# Fitting an antibody to a DUF3846 surface

How does an antibody cover greasy side chains without stranding the charges between them? That was the problem posed by the DUF3846 domain-containing protein from Eubacteriales, where aromatic and aliphatic patches lay among glutamates, which are costly to bury without a polar partner.

The target sequence: MKTIKITADNLLSVIDINLNDYREVQKALDCDFFESVKTEKMFRYFGEPMMIFVDESGLIKGLPVNAVGSVLYGTPEHGYPICGDIIFAVPVREYTEAPDDVEKMKAKMLKDFDFLMEVQE

The starting antibody Fv: VH: EVKLEESGGGLVQPGGSMKLSCATSGFQFEYAWMDWVRQSPEKGLEWVAEIKSKAKGSATYYAESVKGRFTISRDDSKRRVYLQMNTLRAEDTGIYYCTGRVGGISRLRYWGQGTLVTVSA VL: DVVMTQTPLSLPVSLGNQASISCRSSQSLREFIIFNYLHWYLQKPGQSPKLLIYKAFNLLSGVPDRFSGSGSGTDFTLKISRVEAEDLGVYFCSQSYEDPPTFGSGTKLEIK

Here is the predicted structure of the unmutated complex.
């Protein structure tokens, strides 16, 4: 399934990944453990349920702050920055799915964050 | 290196008071949520109290068994957590551990060595 | 509060044999099929509890691969394929799905 990854240095790519395979997500984030993070701000931005997968130890490890991830998460309201690479996923009951229209999502994000991001081919 | 070091335990009579302290280092204390967990032969491991980060208003939460008697607090400049225990009872006897959660981590992997509190006539 | 039930409470085992410890929760600890908020700790004599297995099946760095975690929802198992003397102690499960976090009563692993 296809979704968006944004690196901590603001490179956007579309990746092919099984979001229901812990090991594939682990590998894509290059982490020991990852968490899912979702907020009302993310729901409002995307107009649908959305979460990010991120290295849960990114802050302790001193990984670079993910500016796009931190803005979408709402760091001032939640009190800590999102650190490291992020991968988007849609919660559907007990499964984690890809966004319905990855190209539309990509275009929206590149437009809204054009001052930060580049596309990684 | 993460370090958590509890102090202030000892022998106290029922109805007495005691203040525990936890010195911390090796992580971003300003983002941490800090907890006290106690261990007794009768009840095993039991969560006691939590204090959230400054960004979360340093909000406090207590187990029902200690509400109104115990107060958790933090001093961010000293990177310390405290547990003021009043109106102590025999059932409060146990080893008290300082633990915590940093950033998006859902569980802190490090515990202090504990400090023994004995409530006995 | 979520009740955590461990079995057995005491597990005598010969070195080199397999050990299996069960943990059952009073409600599901599963958010998604990839996340189960059940954790395993080992408390060695005279020490504080230390995390071994995180979110049901993820071994922490430095934990030997003879340890494994399995299960989902309400039923979880920790296995040690070949018990060694350093594995001695009390094993606890815990849940972090509902506040407050709660713990099992422990399983004492004893070497015959």
């Amino acid at each position: 399934m296809k979704t968006i990854k944004i690196t901590a240095d603001n490179l956007l790519s579309v990746i092919d990944i099984n979001l229901n395979d812990y090991r594939e997500v682990q590998k894509a984030l290059d982490c020991d453990f990852f968490e899912s993070v979702k907020t009302e701000k993310m729901f409002r931005y995307f107009g649908e349920p959305m979460m990010i997968f991120v290295d849960e130890s990114g802050l302790i490890k001193g990984l670079p702050v993910n500016a796009v991830g931190s803005v979408l998460y709402g760091t001032p309201e939640h009190g800590y920055p999102i650190c490291g690479d992020i991968i988007f996923a849609v919660p559907v009951r007990e499964y984690t799915e890809a966004p319905d229209d990855v190209e539309k999502m990509k275009a929206k994000m590149l437009k809204d964050f054009d001052f930060l991001m580049e596309v990684q081919e | 290196e993460v370090k958590l070091e509890e102090s202030g335990g000892g022998l106290v009579q029922p109805g007495g008071s005691m203040k525990l302290s936890c010195a911390t280092s090796g992580f971003q204390f300003e983002y941490a949520w800090m907890d006290w967990v106690r261990q007794s032969p009768e009840k095993g491991l039991e969560w006691v109290a939590e204090i959230k980060s400054k960004a979360k208003g340093s909000a406090t939460y207590y187990a029902e068994s200690v509400k109104g008697r115990f107060t958790i607090s933090r001093d961010d400049s000293k990177r310390r957590v405290y547990l003021q225990m009043n109106t102590l009872r025999a059932e409060d006897t146990g080893i008290y551990y300082c633990t915590g959660r940093v950033g998006g981590i859902s569980r802190l992997r490090y515990w202090g060595q504990g400090t023994l509190v004995t409530v006995s006539a | 509060d979520v009740v955590m039930t461990q079995t057995p409470l005491s597990l005598p085992v010969s070195l080199g044999n397999q050990a299996s410890i069960s943990c059952r929760s009073s409600q599901s600890l599963r958010e998604f099929i990839i996340f189960n908020y059940l954790h395993w700790y080992l408390q060695k004599p005279g020490q504080s509890p230390k995390l071994l297995i995180y979110k049901a099946f993820n071994l922490l760095s430095g934990v030997p691969d003879r340890f494994s975690g399995s299960g989902s929802g309400t039923d979880f198992t920790l296995k040690i394929s070949r018990v060694e003397a350093e594995d001695l102690g009390v094993y606890f499960c815990s849940q972090s799905y509902e506040d407050p976090p709660t713990f099992g009563s422990g399983t004492k692993l004893e070497i015959k």

Every structure and binding outcome here came from computation rather than experiment. Numbering is sequential along each chain, with binder residues marked VH or VL. In each trial, a script made replacements in the best design so far, the template.

## Trial 1: VL E31L and I34P

These replacements greatly weakened predicted binding. VL E31 had only grazed the target, but VL I34 had nestled against target N20, D21, Y22, F34 and F53. The variant could not be placed reliably; proline may have distorted the loop, though it was not tested alone.

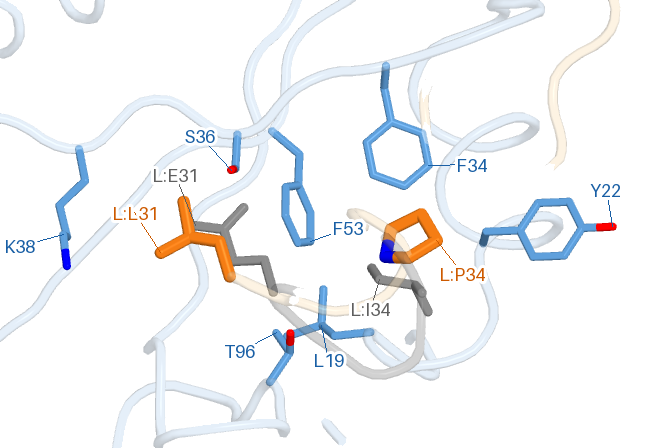
VL I34P and E31L near target Y22, F34 and F53, with old side chains gray, new ones orange and target residues blue. Here and below, any dashes link polar atoms that lie close in one sampled model; the text counts only contacts that most of the models share.

## Trial 2: VH I105M, VL N58R

The binder took two replacements, with no net effect on modelled binding. VH M105 kept isoleucine's contacts with target S57 and I60 but lost E56, while VH V102 gained target L59. VL R58 lay against target Y22 and F33, as asparagine had. The template stayed.

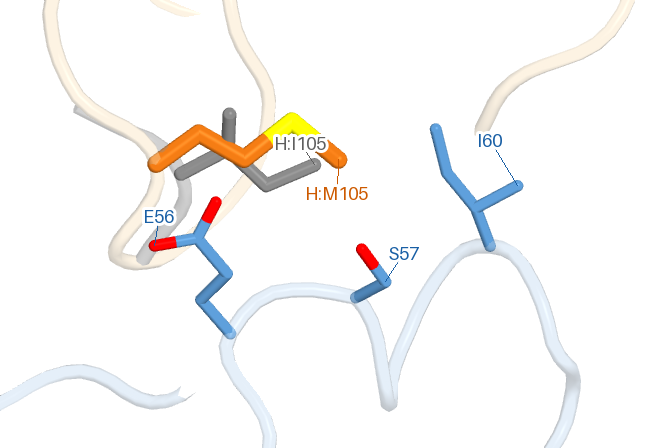
VH I105M beside target E56, S57 and I60.

## Trial 3: VH W33Y and K56E, VL I33V

The predicted interaction benefited, and this variant became the template. VH E56 kept lysine's contact with target H78 and added G79. The smaller VL V33 stopped packing against target E94 but preserved their backbone hydrogen bond. Neither ring at VH 33 made steady contact. These small shifts did not clearly explain the gain.

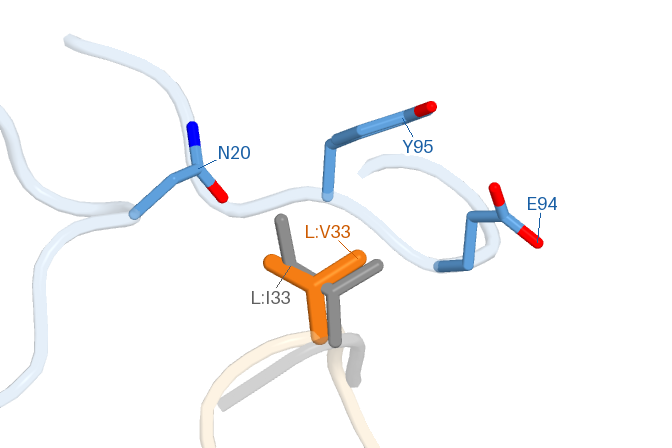
VL I33V beside target N20, E94 and Y95.

## Trial 4: VH G57S and G104P, VL R30Q and I34L

With these installed, the design was predicted to be a far superior binder, and all four were carried forward. Where glycine had skimmed the surface, VH P104 pressed against target E35, V37, E56 and Y80. Target E35 also gained a hydrogen bond from VL Y37 and a salt bridge from VL K55. Proline adds nonpolar surface and restricts the backbone, so it may have organized this region.

Meanwhile, VL L34 kept isoleucine's neighbours, VL Q30 gave up a salt bridge to target E94, and VH 57 still made no steady contact. The credit belonged to the set.

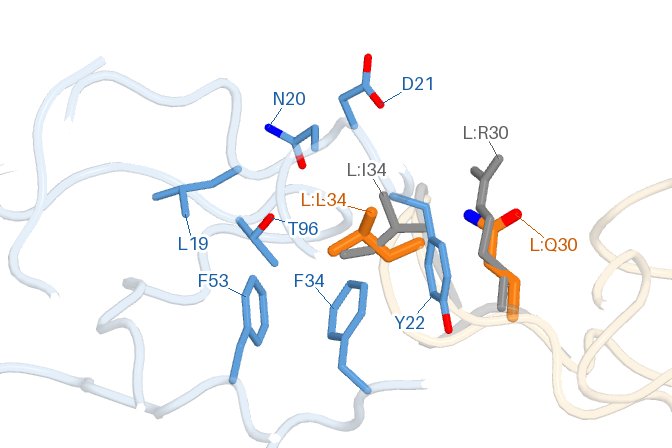
VL I34L and R30Q with target N20, Y22, F34 and F53.

## Trial 5: VH G103W and P104V, VL Y37F and L60F

After these replacements, the binder was expected to hold on far more loosely than the template. No dependable pose emerged. Phenylalanine at VL 37 lacked the hydroxyl for bonding to target E35, and tryptophan may have crowded VH 103, where glycine had brushed target L59 and Y80.

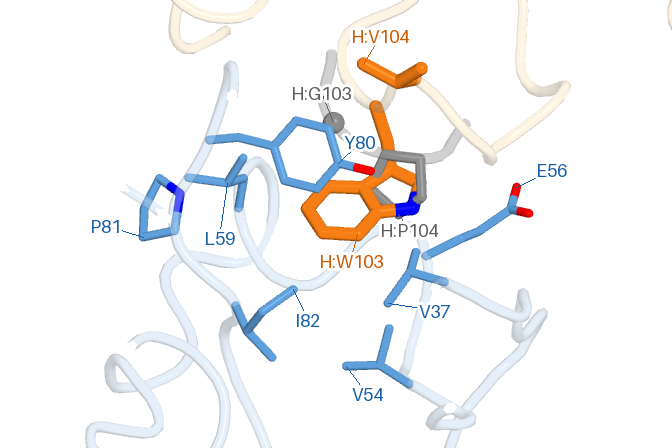
VH P104V and G103W, laid onto the template's pose, near target V37, E56, L59 and Y80.

## Trial 6: VH Y33W and P104G, VL V33I and L34I

Restoring these starting residues sharply weakened computed binding. VH W33 gained a hydrogen bond to target Y80 and VL I33 regained packing against target E94, while VL I34 lost target D21. VH G104 surrendered proline's packing, and VL Y37 let go of target E35. This supported, without proving, a role for the proline.

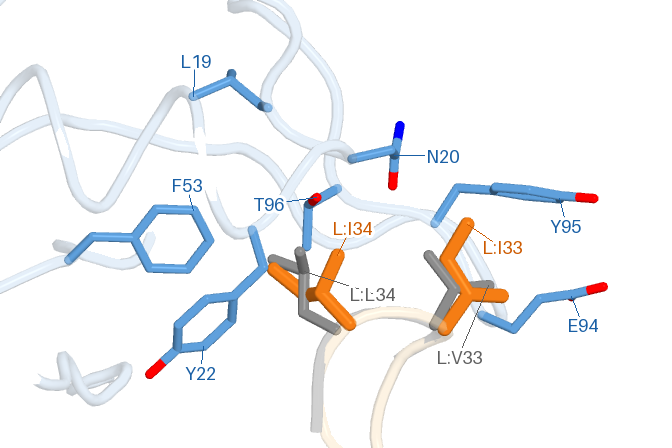
VL L34I and V33I among target N20, Y22, F53 and Y95.

## Trial 7: VL F32Y and Y97L

What followed this pair was a large impairment of predicted binding. VL Y32 kept target M51 and P91 and hydrogen-bonded to K38, but lost phenylalanine's contacts with E94 and T96. VL 97 had no steady contact before or after, so any harm there was presumably indirect.

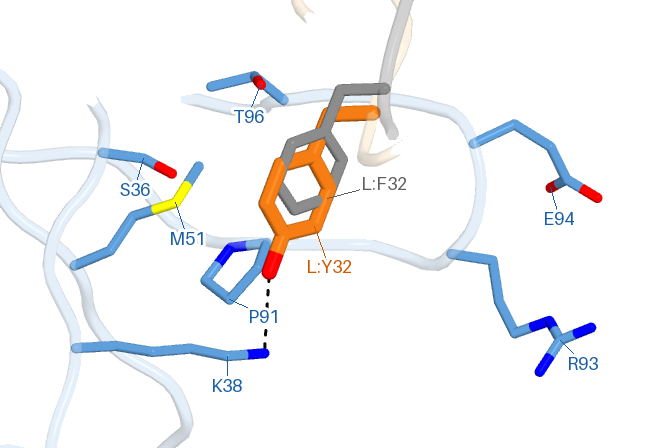
VL F32Y near target K38, M51, P91 and E94.

## Trial 8: VH Y33D, G103E and P104A, VL Y37F

The modelled interaction suffered badly. Without a trustworthy pose, the reasons could only be inferred: the replacements brought two carboxylates toward an already acidic site, while removing the proline ring and the hydroxyl that had partnered target E35.

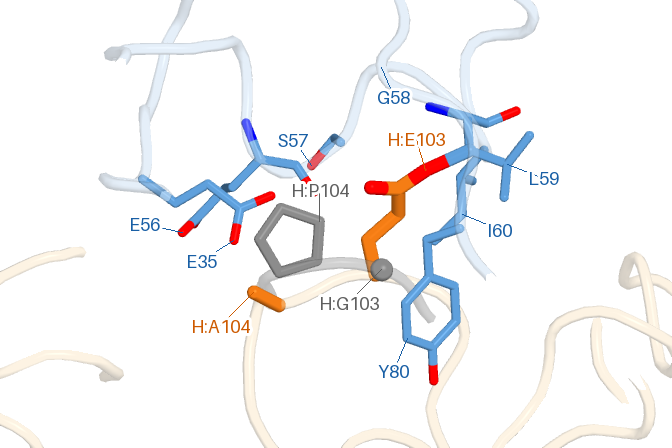
VH G103E and P104A near target E35, E56, L59 and Y80.

## Trial 9: VH F27L, Y33F, G103R and P104K

With these in place, the design was predicted to be an inferior binder. VH R103 formed a salt bridge to target E35, but VL Y37 and K55 both lost that glutamate. VH K104 traded proline's packing for a hydrogen bond to the target S36 backbone. VH L27 settled against target I60, and VH F33 made no steady contact. The new interactions apparently did not repay those lost.

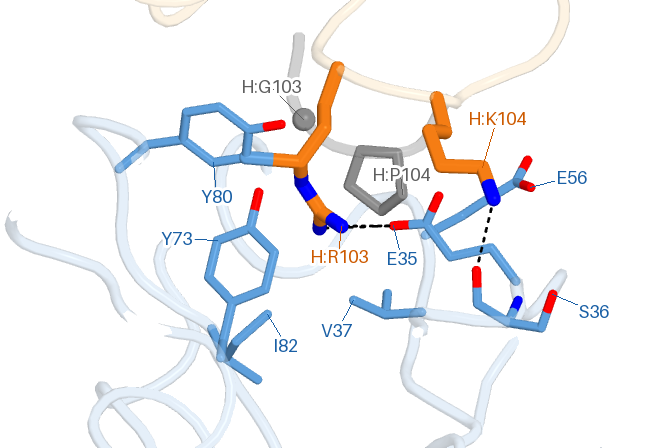
VH G103R and P104K with target E35, S36, E56 and Y80.

## Trial 10: VH S53P, VL F32Y

After this pair, the predicted hold was far looser than the template's. VH S53 had only brushed target G79, and the variant had no reliable placement. Proline may have bent CDR-H2 unfavorably, but its effect could not be separated from the tyrosine's.

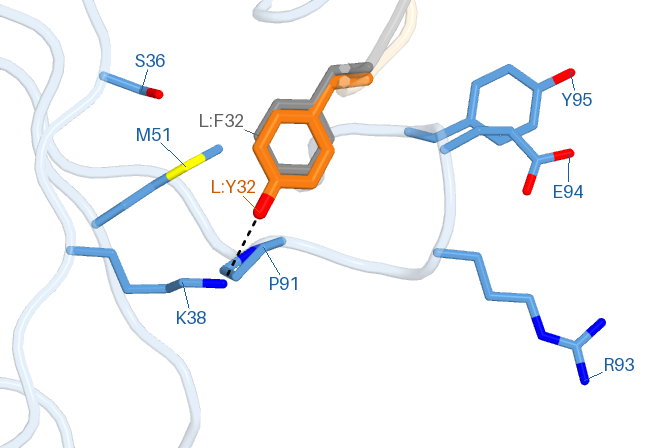
VL F32Y with target K38, M51, P91 and Y95.

## Trial 11: VL Y37S and L59I

These replacements greatly weakened modelled binding. VL Y37 had packed against target E35 and hydrogen-bonded to it, whereas VL L59 had scarcely met target F33. The new pose was uncertain, but serine's hydroxyl probably could not reach as far as tyrosine's.

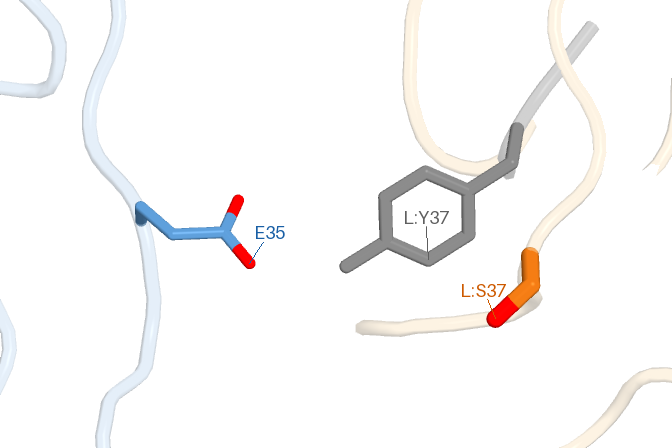
VL Y37S and target E35.

## Trial 12: VH G103S, VL F35L and Y54T

The binder changed at three positions, and severe impairment was predicted. VL F35 had spanned target Y22, F34, E35, S36 and F53, while VL Y54 had covered target F33 and hydrogen-bonded to E56. Losing both rings plausibly undermined the interface, although no credible pose showed how.

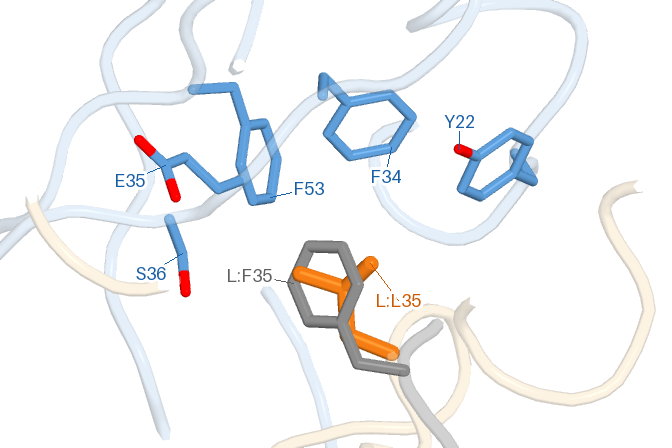
VL F35L among target Y22, F34, E35, S36 and F53.

## Trial 13: VH Y31T, VL F32N and Y37R

The computed interaction suffered heavily. VH T31 kept target L59 but lost G79, Y80 and P81, and VL N32 retained only target E94. Salt bridges appeared from VL R37 to target E35 and from VH R109 to target E56, yet seemingly could not make up for three missing aromatic rings.

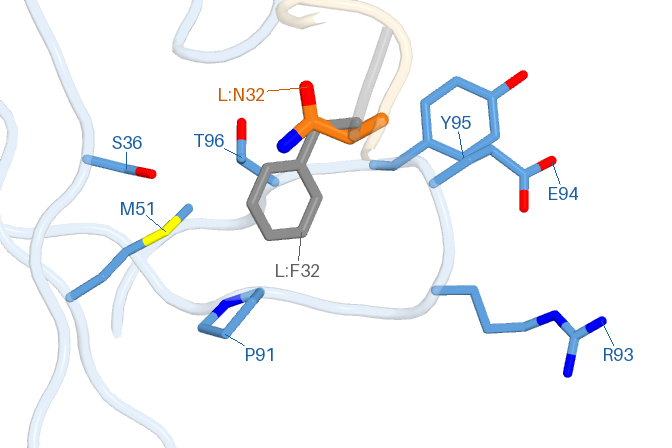
VL F32N near target M51, P91, E94 and T96.

## Trial 14: VH R109Y, VL F32Y

With this pair installed, the design was predicted to be a superior binder, and it became the template. This time VL Y32 kept all of phenylalanine's partners: target M51, P91, E94 and T96. VH 109 made no steady contact in either form, but VH S53 and A55 gained target Y80, the serine with a hydrogen bond, while VH P104 lost target E35 and E56.

Since VL F32Y had also appeared in two large losses, its companions probably mattered. VH Y109 may have acted by shifting the loops.

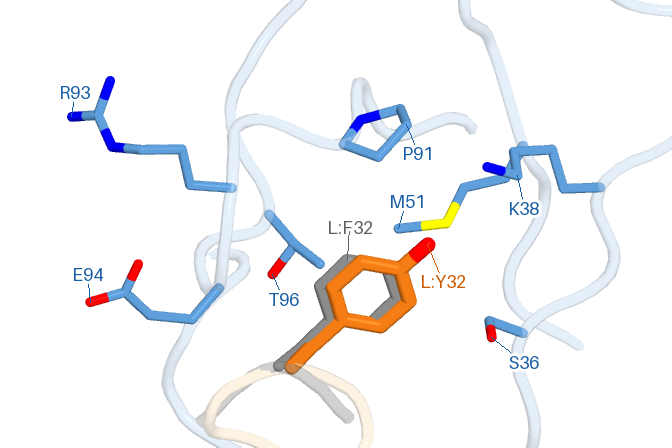
VL F32Y beside target M51, P91, E94 and T96.

## Trial 15: VH G26S, VL L60I

After these replacements, the binder was expected to hold on about as tightly as the template, which was retained. VL I60 covered target F33 as leucine had. VH 26 still only grazed target I60, although VH Q28 gained contact there.

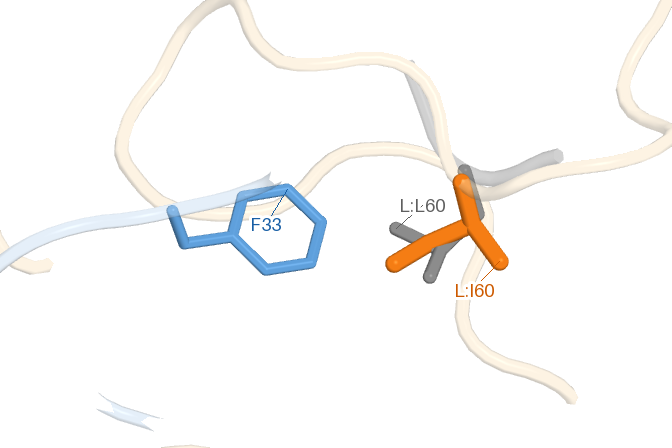
VL L60I and target F33.

## Trial 16: VH V102Y and I105K, VL Y54F

This set sharply weakened predicted binding. VH V102 had rested on target L59 and I60, and VH I105 on target E35, V37, E56 and Y73. No convincing pose remained. Crowding, a buried lysine charge or loss of the VL Y54 hydrogen bond to target E56 could each have contributed.

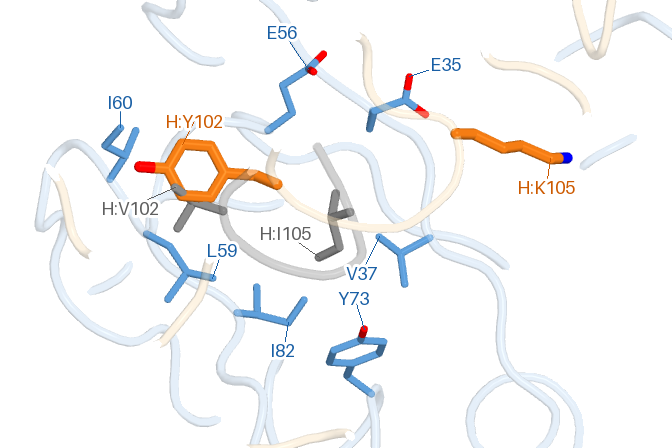
VH I105K and V102Y, laid onto the template's pose, near target V37, E56, L59 and I60.

## Trial 17: VH F27S, VL Y37L and Y54L

What followed these replacements was a large drop in modelled binding. VL L37 hardly reached target E35, and VL L54 kept target F33 but lost E56. VH S106 also lost its hydrogen bond to target E56, and VH S27 left target I60. Leucine side chains cannot donate hydrogen bonds, so both glutamates were probably left short of partners.

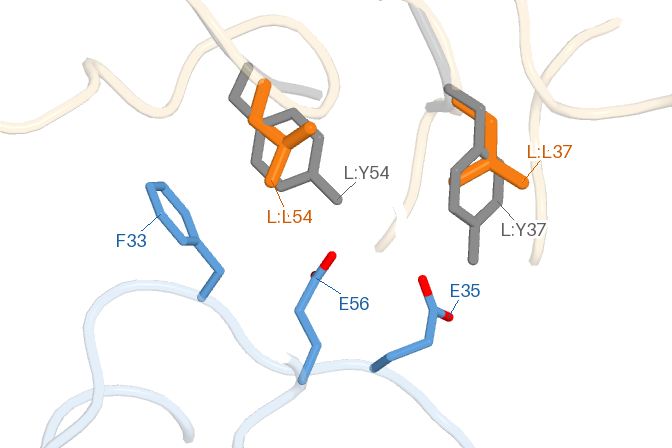
VL Y54L and Y37L with target F33, E35 and E56.

## What this target wanted

The best design came from trial 14 and was predicted to bind far better than the start, with a confidently modelled interface. It carried VH W33Y, K56E, G57S, G104P and R109Y, plus VL R30Q, F32Y, I33V and I34L.

Its sequence: VH: EVKLEESGGGLVQPGGSMKLSCATSGFQFEYAYMDWVRQSPEKGLEWVAEIKSKAESSATYYAESVKGRFTISRDDSKRRVYLQMNTLRAEDTGIYYCTGRVGPISRLYYWGQGTLVTVSA VL: DVVMTQTPLSLPVSLGNQASISCRSSQSLQEYVLFNYLHWYLQKPGQSPKLLIYKAFNLLSGVPDRFSGSGSGTDFTLKISRVEAEDLGVYFCSQSYEDPPTFGSGTKLEIK

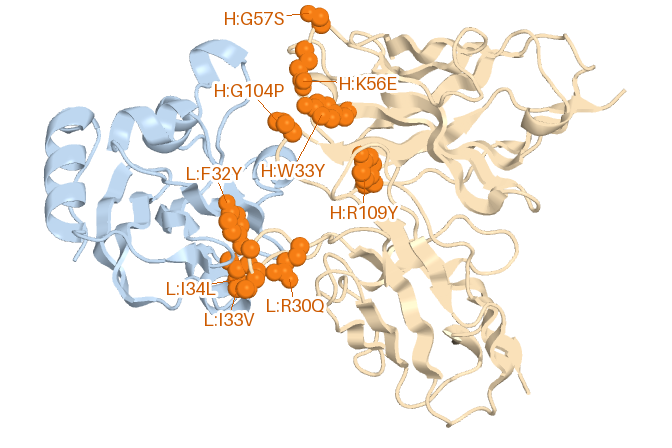
The final complex, with the target pale blue, the binder pale orange and side chains that differ from the start as orange spheres.

The predictions favored close nonpolar cover: aliphatic VL L34 and aromatic VL F35 over target Y22, F34 and F53, and a ring at VL 32 against target M51 and P91. Between them, VL 33 bonded backbone to backbone with target E94. VH F27, Y31 and V102 covered target L59 and I60, while VH P104 met target Y80 and VH I105 met target V37 and Y73.

They also favored well-placed polar partners: VL Y37 for target E35, VL Y54 and VH S106 for target E56, and VL K55 bridging both. VH S53 and VH E56 hydrogen-bonded to target Y80.

They disfavored sets that stripped out interface aromatics, enlarged VH G103, replaced VH P104, or put proline at VL 34 or VH 53, although no replacement was tested alone. Despite the site's acidity, variants that gained salt bridges while giving up packing fared worse. The preferred designs kept tyrosines beside the glutamates, offering a ring to cover the surface and a hydroxyl to meet the charge.